# Substitutions in a minibinder against a bacterial DUF2750 domain-containing protein

Target sequence: MDKGFESSPEFKAMIKKSARDRYIYSVKRIADWEEAWSLKLNDGFVTTSDKEGNLSMPIWPFKEYAMKCIGDEWEDCKTQKIHLNTLLEEILTNLSEEGTYVVVFKVPEDPEFARVSADDFKNNLLYECS

Starting binder: NKESKEEKYLKEAKRAKALLEAAKKAKDEETLKAYIAKAKEKIKGFGLEDGLMVIPGSPLKPMVLAWKKAVNKLEAILKARQ

The site centres on a target strand spanning Gly44 to Asp50. The 82-residue binder pairs its own strand with Thr47 and Ser49 there, while its third helix lies across target Gly53, Leu55 and Glu98. All structures and outcomes here are computed, not measured. Each mutant is made from, and compared with, the template, meaning the best design so far.

## Asp50Glu and Pro56Met

These positions flank the binder strand: Asp50 hydrogen-bonds to the backbone of target Lys51, and Pro56 touches target Leu41 and Gly44. The mutant is expected to bind less strongly. It has no reliable pose to show why.

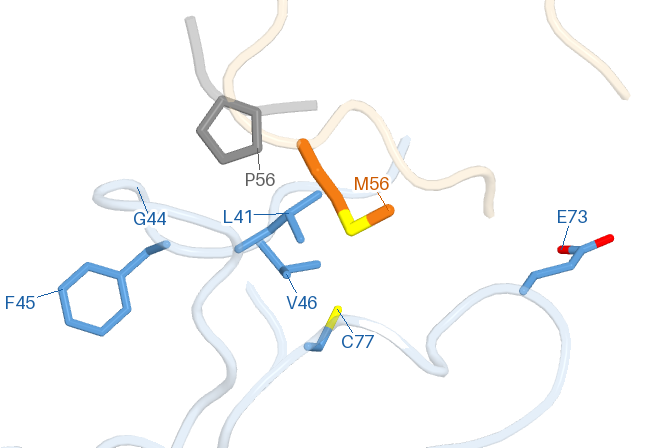
Pro56Met, old side chain gray and new orange, with target residues including Leu41 and Gly44 in blue. Only one of the repeated predictions is pictured each time, with dashes for its possible hydrogen bonds; the text counts only contacts that most of the models share.

## Glu21Lys and Pro56Met

Pro56Met now accompanies a charge reversal at Glu21, a first-helix residue without steady target contact. The pair is predicted to weaken binding. Placement is again uncertain, leaving the cause open.

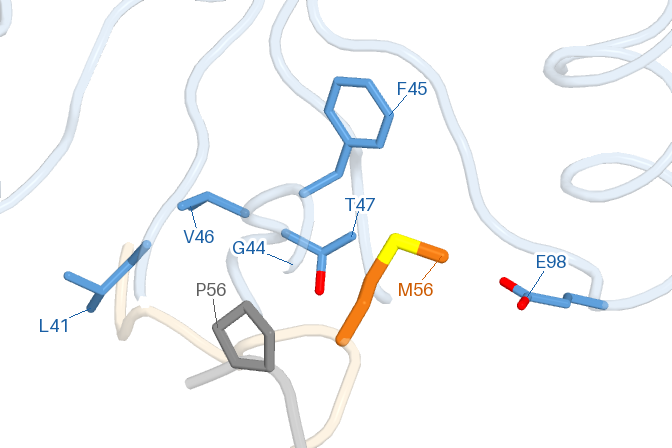
Pro56Met with target Leu41, Gly44 and Phe45.

## Asp50Glu, Leu52Gly and Pro56Met

The two flanking substitutions return with glycine at Leu52, whose backbone pairs with target Ser49. Predicted affinity declines sharply, and no dependable pose emerges. Glycine's flexibility may loosen the strand.

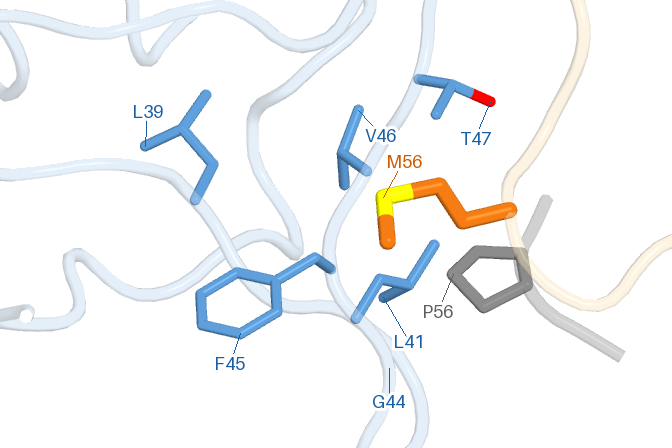
Pro56Met, overlaid on the earlier pose, with target Leu41, Gly44 and Phe45.

## Asp50Glu, Pro56Met and Lys61Gln

Here the same pair comes with a change at third-helix Lys61, which touches target Leu55 and forms a salt bridge with target Glu98. The binder gains a great deal of predicted affinity, and this mutant becomes the template.

Met56 pairs its backbone with target Phe45 and rests against target Phe45, Thr47 and Met57. Glu50 touches only target Asp50, and Gln61 merely grazes the lysine's former partners. Lys61Gln alone separates this mutant from the first, so it makes the difference in this background, perhaps by letting Met56 settle in and extend the strand pairing.

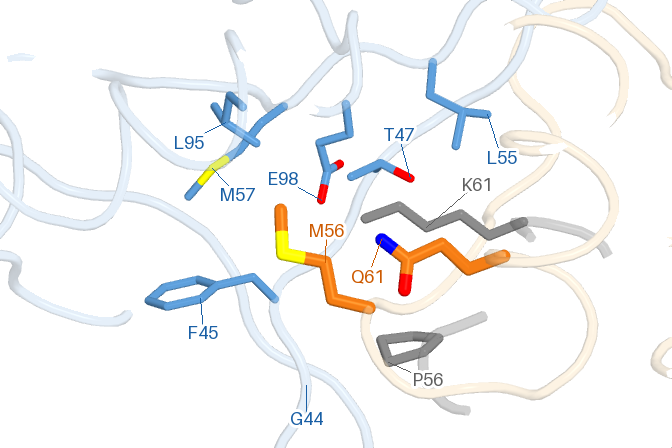
Pro56Met and Lys61Gln with target Phe45, Thr47, Leu55, Met57 and Glu98.

## Gly51Lys and Lys68Tyr

Binder Gly51 pairs with target Ser49, while Lys68 hydrogen-bonds to the target's Asn54 and Glu52 backbone. Computed binding is far down. The complex is poorly defined; crowding at 51 or lost hydrogen bonds at 68 could be responsible.

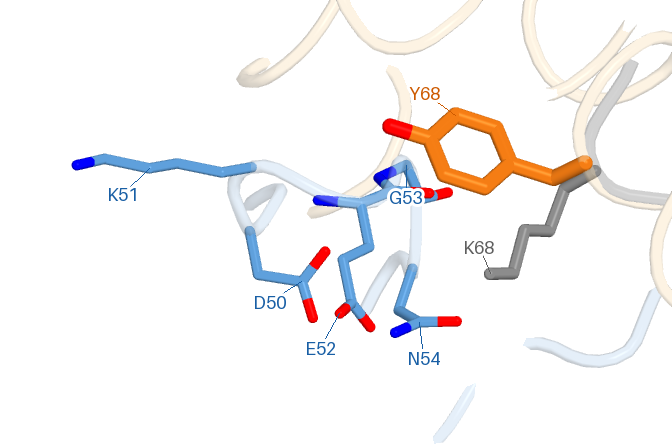
Lys68Tyr, overlaid on the earlier pose, with target Glu52, Gly53 and Asn54.

## Ile43Tyr and Gly51Arg

Second-helix Ile43 leans on target Glu52, and Gly51 lies along target Ser49. With both enlarged, the binder is expected to fall far short of the template. It cannot be placed reliably, possibly because the added bulk does not fit.

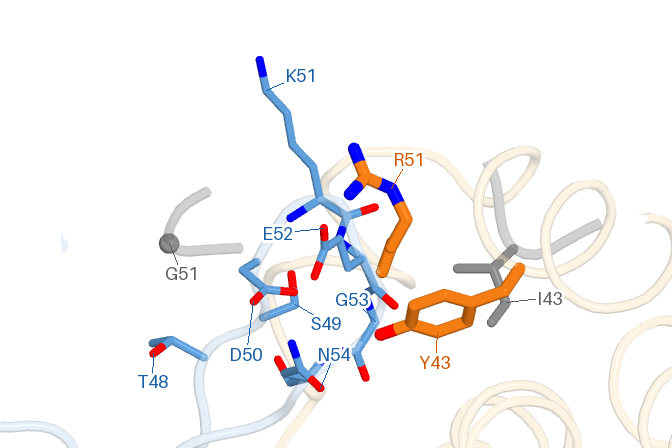
Ile43Tyr and Gly51Arg, overlaid on the earlier pose, with target Ser49 and Glu52.

## Ile55Val and Lys68Ala

Binder Ile55 covers target Leu41, Gly44 and Val46, and Lys68 reaches the target turn around Glu52. This mutant is predicted to bind much less strongly. Alanine cannot make the lysine's hydrogen bonds, but without a trustworthy pose that explanation is tentative.

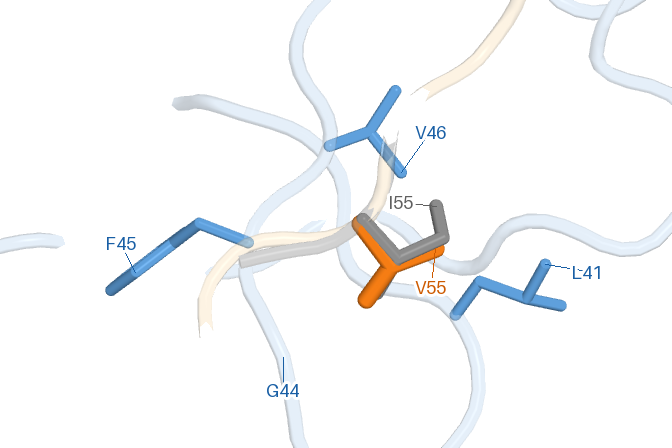
Ile55Val with target Leu41, Gly44 and Val46.

## Glu50Asn, Leu52Gly and Met53Pro

Glu50 touches target Asp50, Leu52 pairs with target Ser49, and Met53 sits against target Leu41, Val46 and Trp74. The substitutions are predicted to weaken binding greatly. No clear pose results, plausibly because glycine and proline both suit strands poorly.

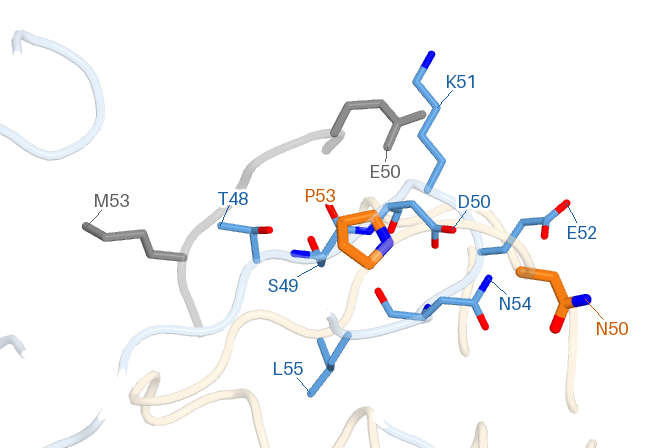
Met53Pro and Glu50Asn, overlaid on the earlier pose, with target Ser49, Asp50 and Lys51.

## Ile43Leu, Glu49Lys and Glu50Leu

Ile43 meets target Glu52, Glu49 makes a backbone hydrogen bond to target Ser49, and Glu50 meets target Asp50. Modelled affinity declines steeply. The pose is too uncertain to suggest a cause.

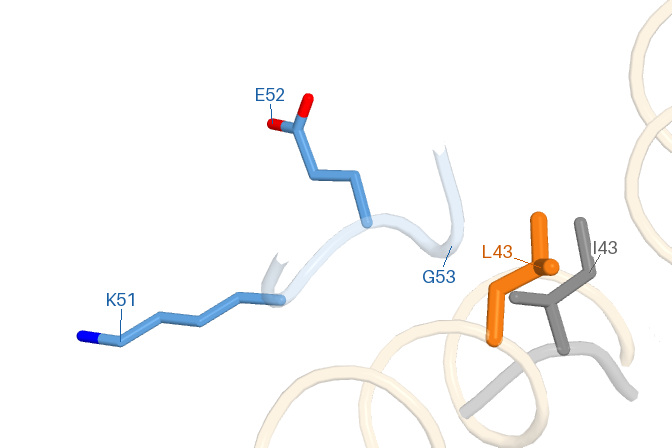
Ile43Leu with target Lys51, Glu52 and Gly53.

## Leu48Ala and Gln61Asn

Loop residue Leu48 brushes the target around Ser49, and Gln61 brushes target Leu55 and Glu98. The binder loses much of its predicted affinity, along with any settled pose. Such light contacts do not explain so large a drop.

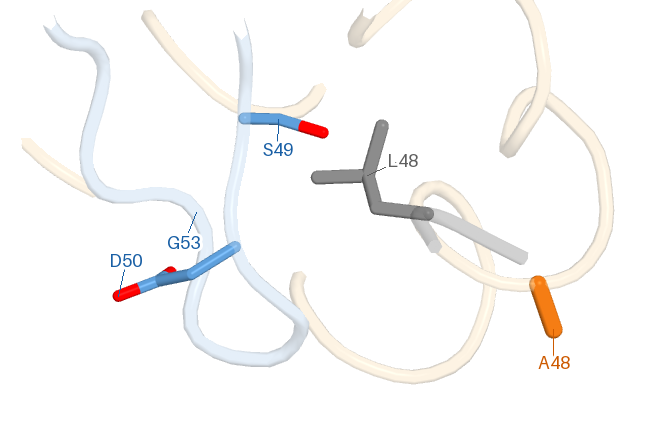
Leu48Ala, overlaid on the earlier pose, with target Ser49, Asp50 and Gly53.

## Pro62Phe

Pro62, in the binder's third helix, makes no lasting contact with the target. Computed binding is up, and Phe62 joins the template. It makes no steady contact either, so the benefit is presumably indirect, perhaps a more regular helix or better internal packing.

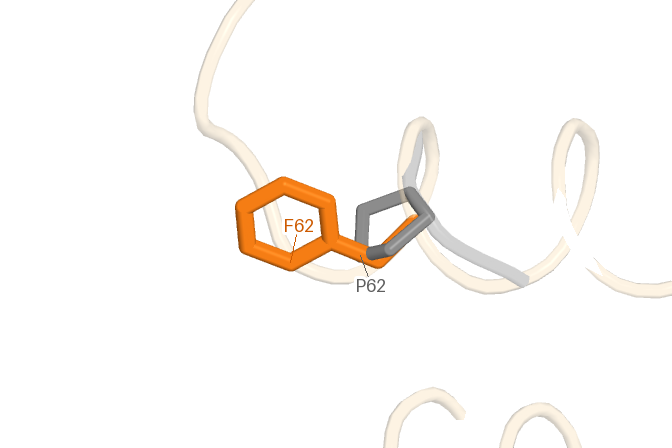
Pro62Phe, with no target residue near enough to draw.

## Leu52Val and Val64Met

Leu52 pairs with target Ser49, and third-helix Val64 lies against target Gly53 and Leu55. The mutant is expected to underperform the template. Both positions keep their partners, so the contacts offer no clear reason.

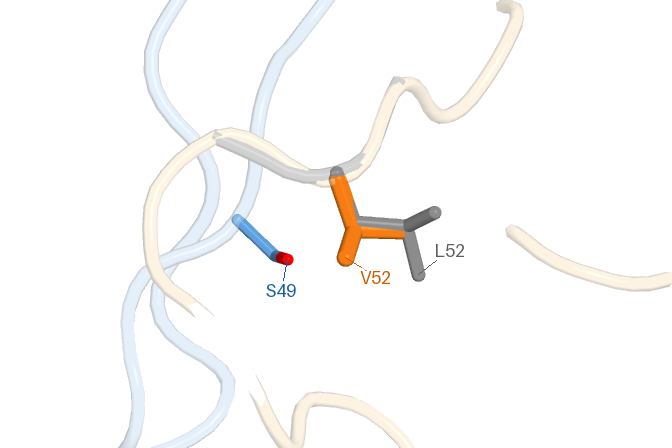
Leu52Val with target Ser49.

## Met56Leu and Gln61Tyr

Met56 rests on target Phe45, Thr47 and Met57, while Gln61 skims target Leu55 and Glu98. This mutant is predicted to bind about as strongly, and the template stays.

Tyr61 packs more broadly and hydrogen-bonds to target Glu98 and Thr100. However, Leu56 no longer reaches target Met57, and Lys68 loses its bond to target Asn54, so gains and losses may cancel.

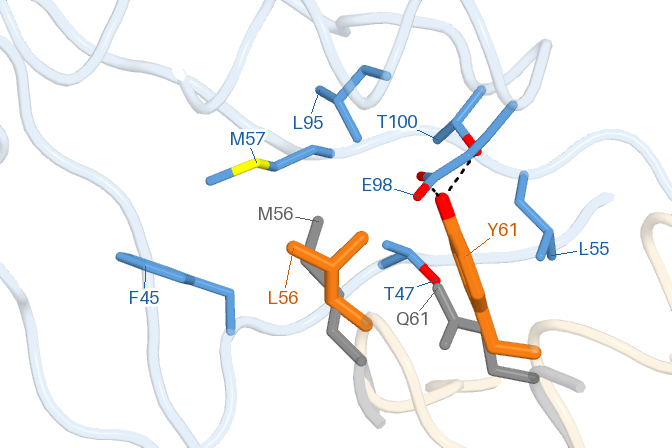
Met56Leu and Gln61Tyr with target Phe45, Met57, Glu98 and Thr100.

## Val64Ile and Lys68Arg

Val64 contacts target Gly53 and Leu55; a helical turn along, Lys68 bonds to target Glu52 and Asn54. The pair is predicted to strengthen binding and is carried forward.

Ile64 keeps the valine's partners. Arg68 retains the bond to the target Glu52 backbone and now lies against target Asn54. Slightly larger side chains may fill the space better, though neither can be credited alone.

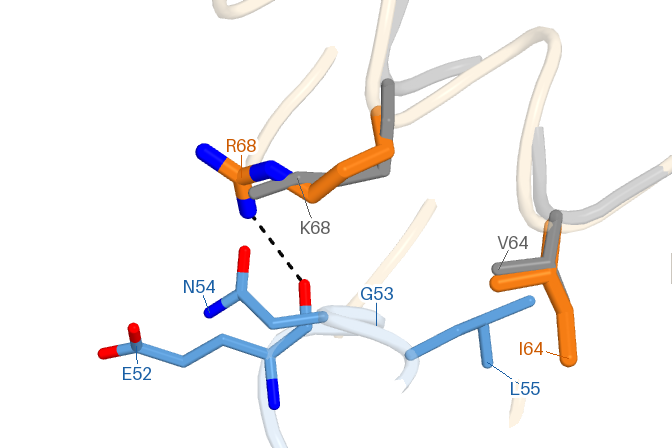
Val64Ile and Lys68Arg with target Glu52 through Leu55.

## Leu65Ile

Third-helix Leu65 touches target Leu55 and Glu98. Predicted affinity holds steady, and the template keeps leucine. Isoleucine reaches the same residues, suggesting that either shape serves.

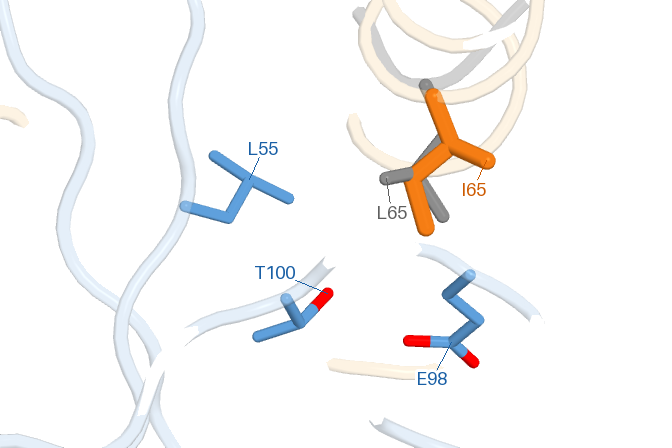
Leu65Ile with target Leu55, Glu98 and Thr100.

## Leu52Ile, Met53Leu and Arg68Ile

Leu52 pairs with target Ser49, Met53 covers target Leu41, Val46 and Trp74, and Arg68 holds the target turn. The binder suffers a large loss of predicted affinity. Ile52 preserves the pairing, but Leu53 misses target Leu41, and Ile68 gives up target Glu52 and Asn54. Shorter reach and the missing hydrogen-bond donor may both contribute.

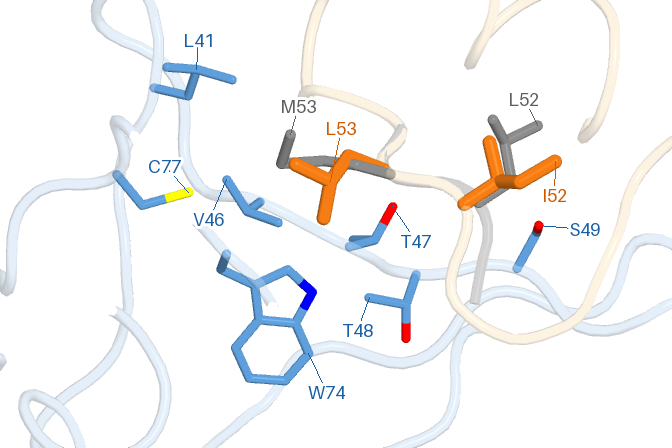
Met53Leu and Leu52Ile with target Leu41, Val46, Ser49 and Trp74.

## Ile55Thr

On the binder strand, Ile55 contacts target Leu41, Gly44 and Val46. Computed binding is flat, so isoleucine stays. Threonine touches only target Gly44, implying that the hydrophobic contacts here add little.

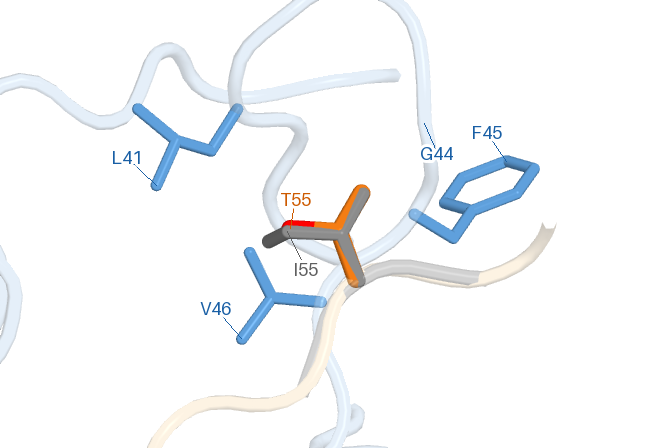
Ile55Thr with target Leu41, Gly44 and Val46.

## Val54Gln and Leu65Tyr

Val54 pairs with target Thr47, and both it and Leu65 press against target Leu55. With these substitutions, the binder is expected to trail the template badly. Gln54 keeps the pairing and hydrogen-bonds to target Thr47 and Ser49, while Tyr65 touches only target Glu98. Neither now contacts target Leu55, and the polar bonds apparently cannot replace that packing.

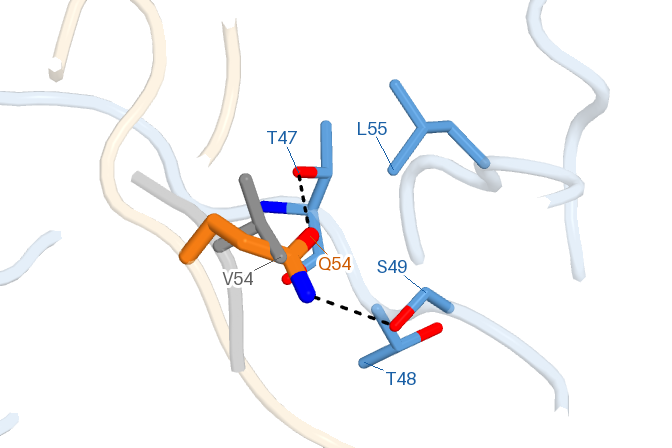
Val54Gln with target Thr47, Ser49 and Leu55.

## What this target wants

The best design carries Asp50Glu, Pro56Met, Lys61Gln, Pro62Phe, Val64Ile and Lys68Arg. Its interface is confidently modelled, and it is predicted to bind far better than the starting binder.

Final sequence: NKESKEEKYLKEAKRAKALLEAAKKAKDEETLKAYIAKAKEKIKGFGLEEGLMVIMGSPLQFMILAWRKAVNKLEAILKARQ

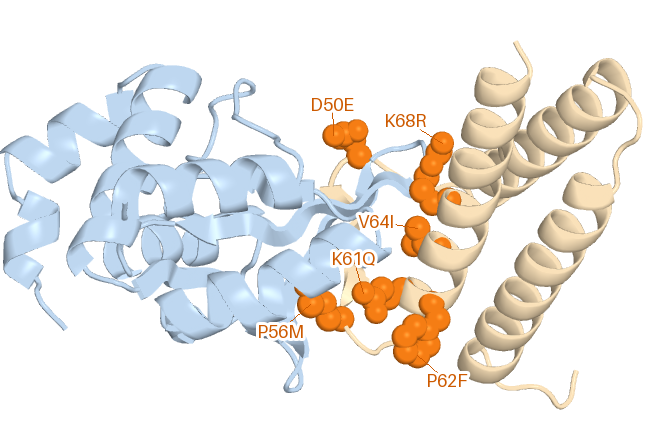
The final complex, target pale blue and binder pale orange, with side chains that differ from the start as orange spheres.

The predictions favor backbone pairing from binder Gly51 to Met56, along target Ser49, Thr47 and Phe45. They also favor hydrophobic cover: methionine at 53 for target Leu41, Val46 and Trp74, and binder Val54, Ile64 and leucine or isoleucine at 65 around target Leu55. Binder position 68 appears to need a long hydrogen-bond donor, arginine or lysine, for the target Glu52 backbone. Alongside Glu50 and Met56, glutamine is preferred to lysine at 61. Phenylalanine is preferred to proline at 62, and binder position 55 tolerates threonine.

The changes to avoid, all inferred from combined substitutions, are bulk at binder position 51, glycine at 52, proline at 53, loss of the long basic side chain at 68, and polar replacements at 54 and 65 that uncover target Leu55.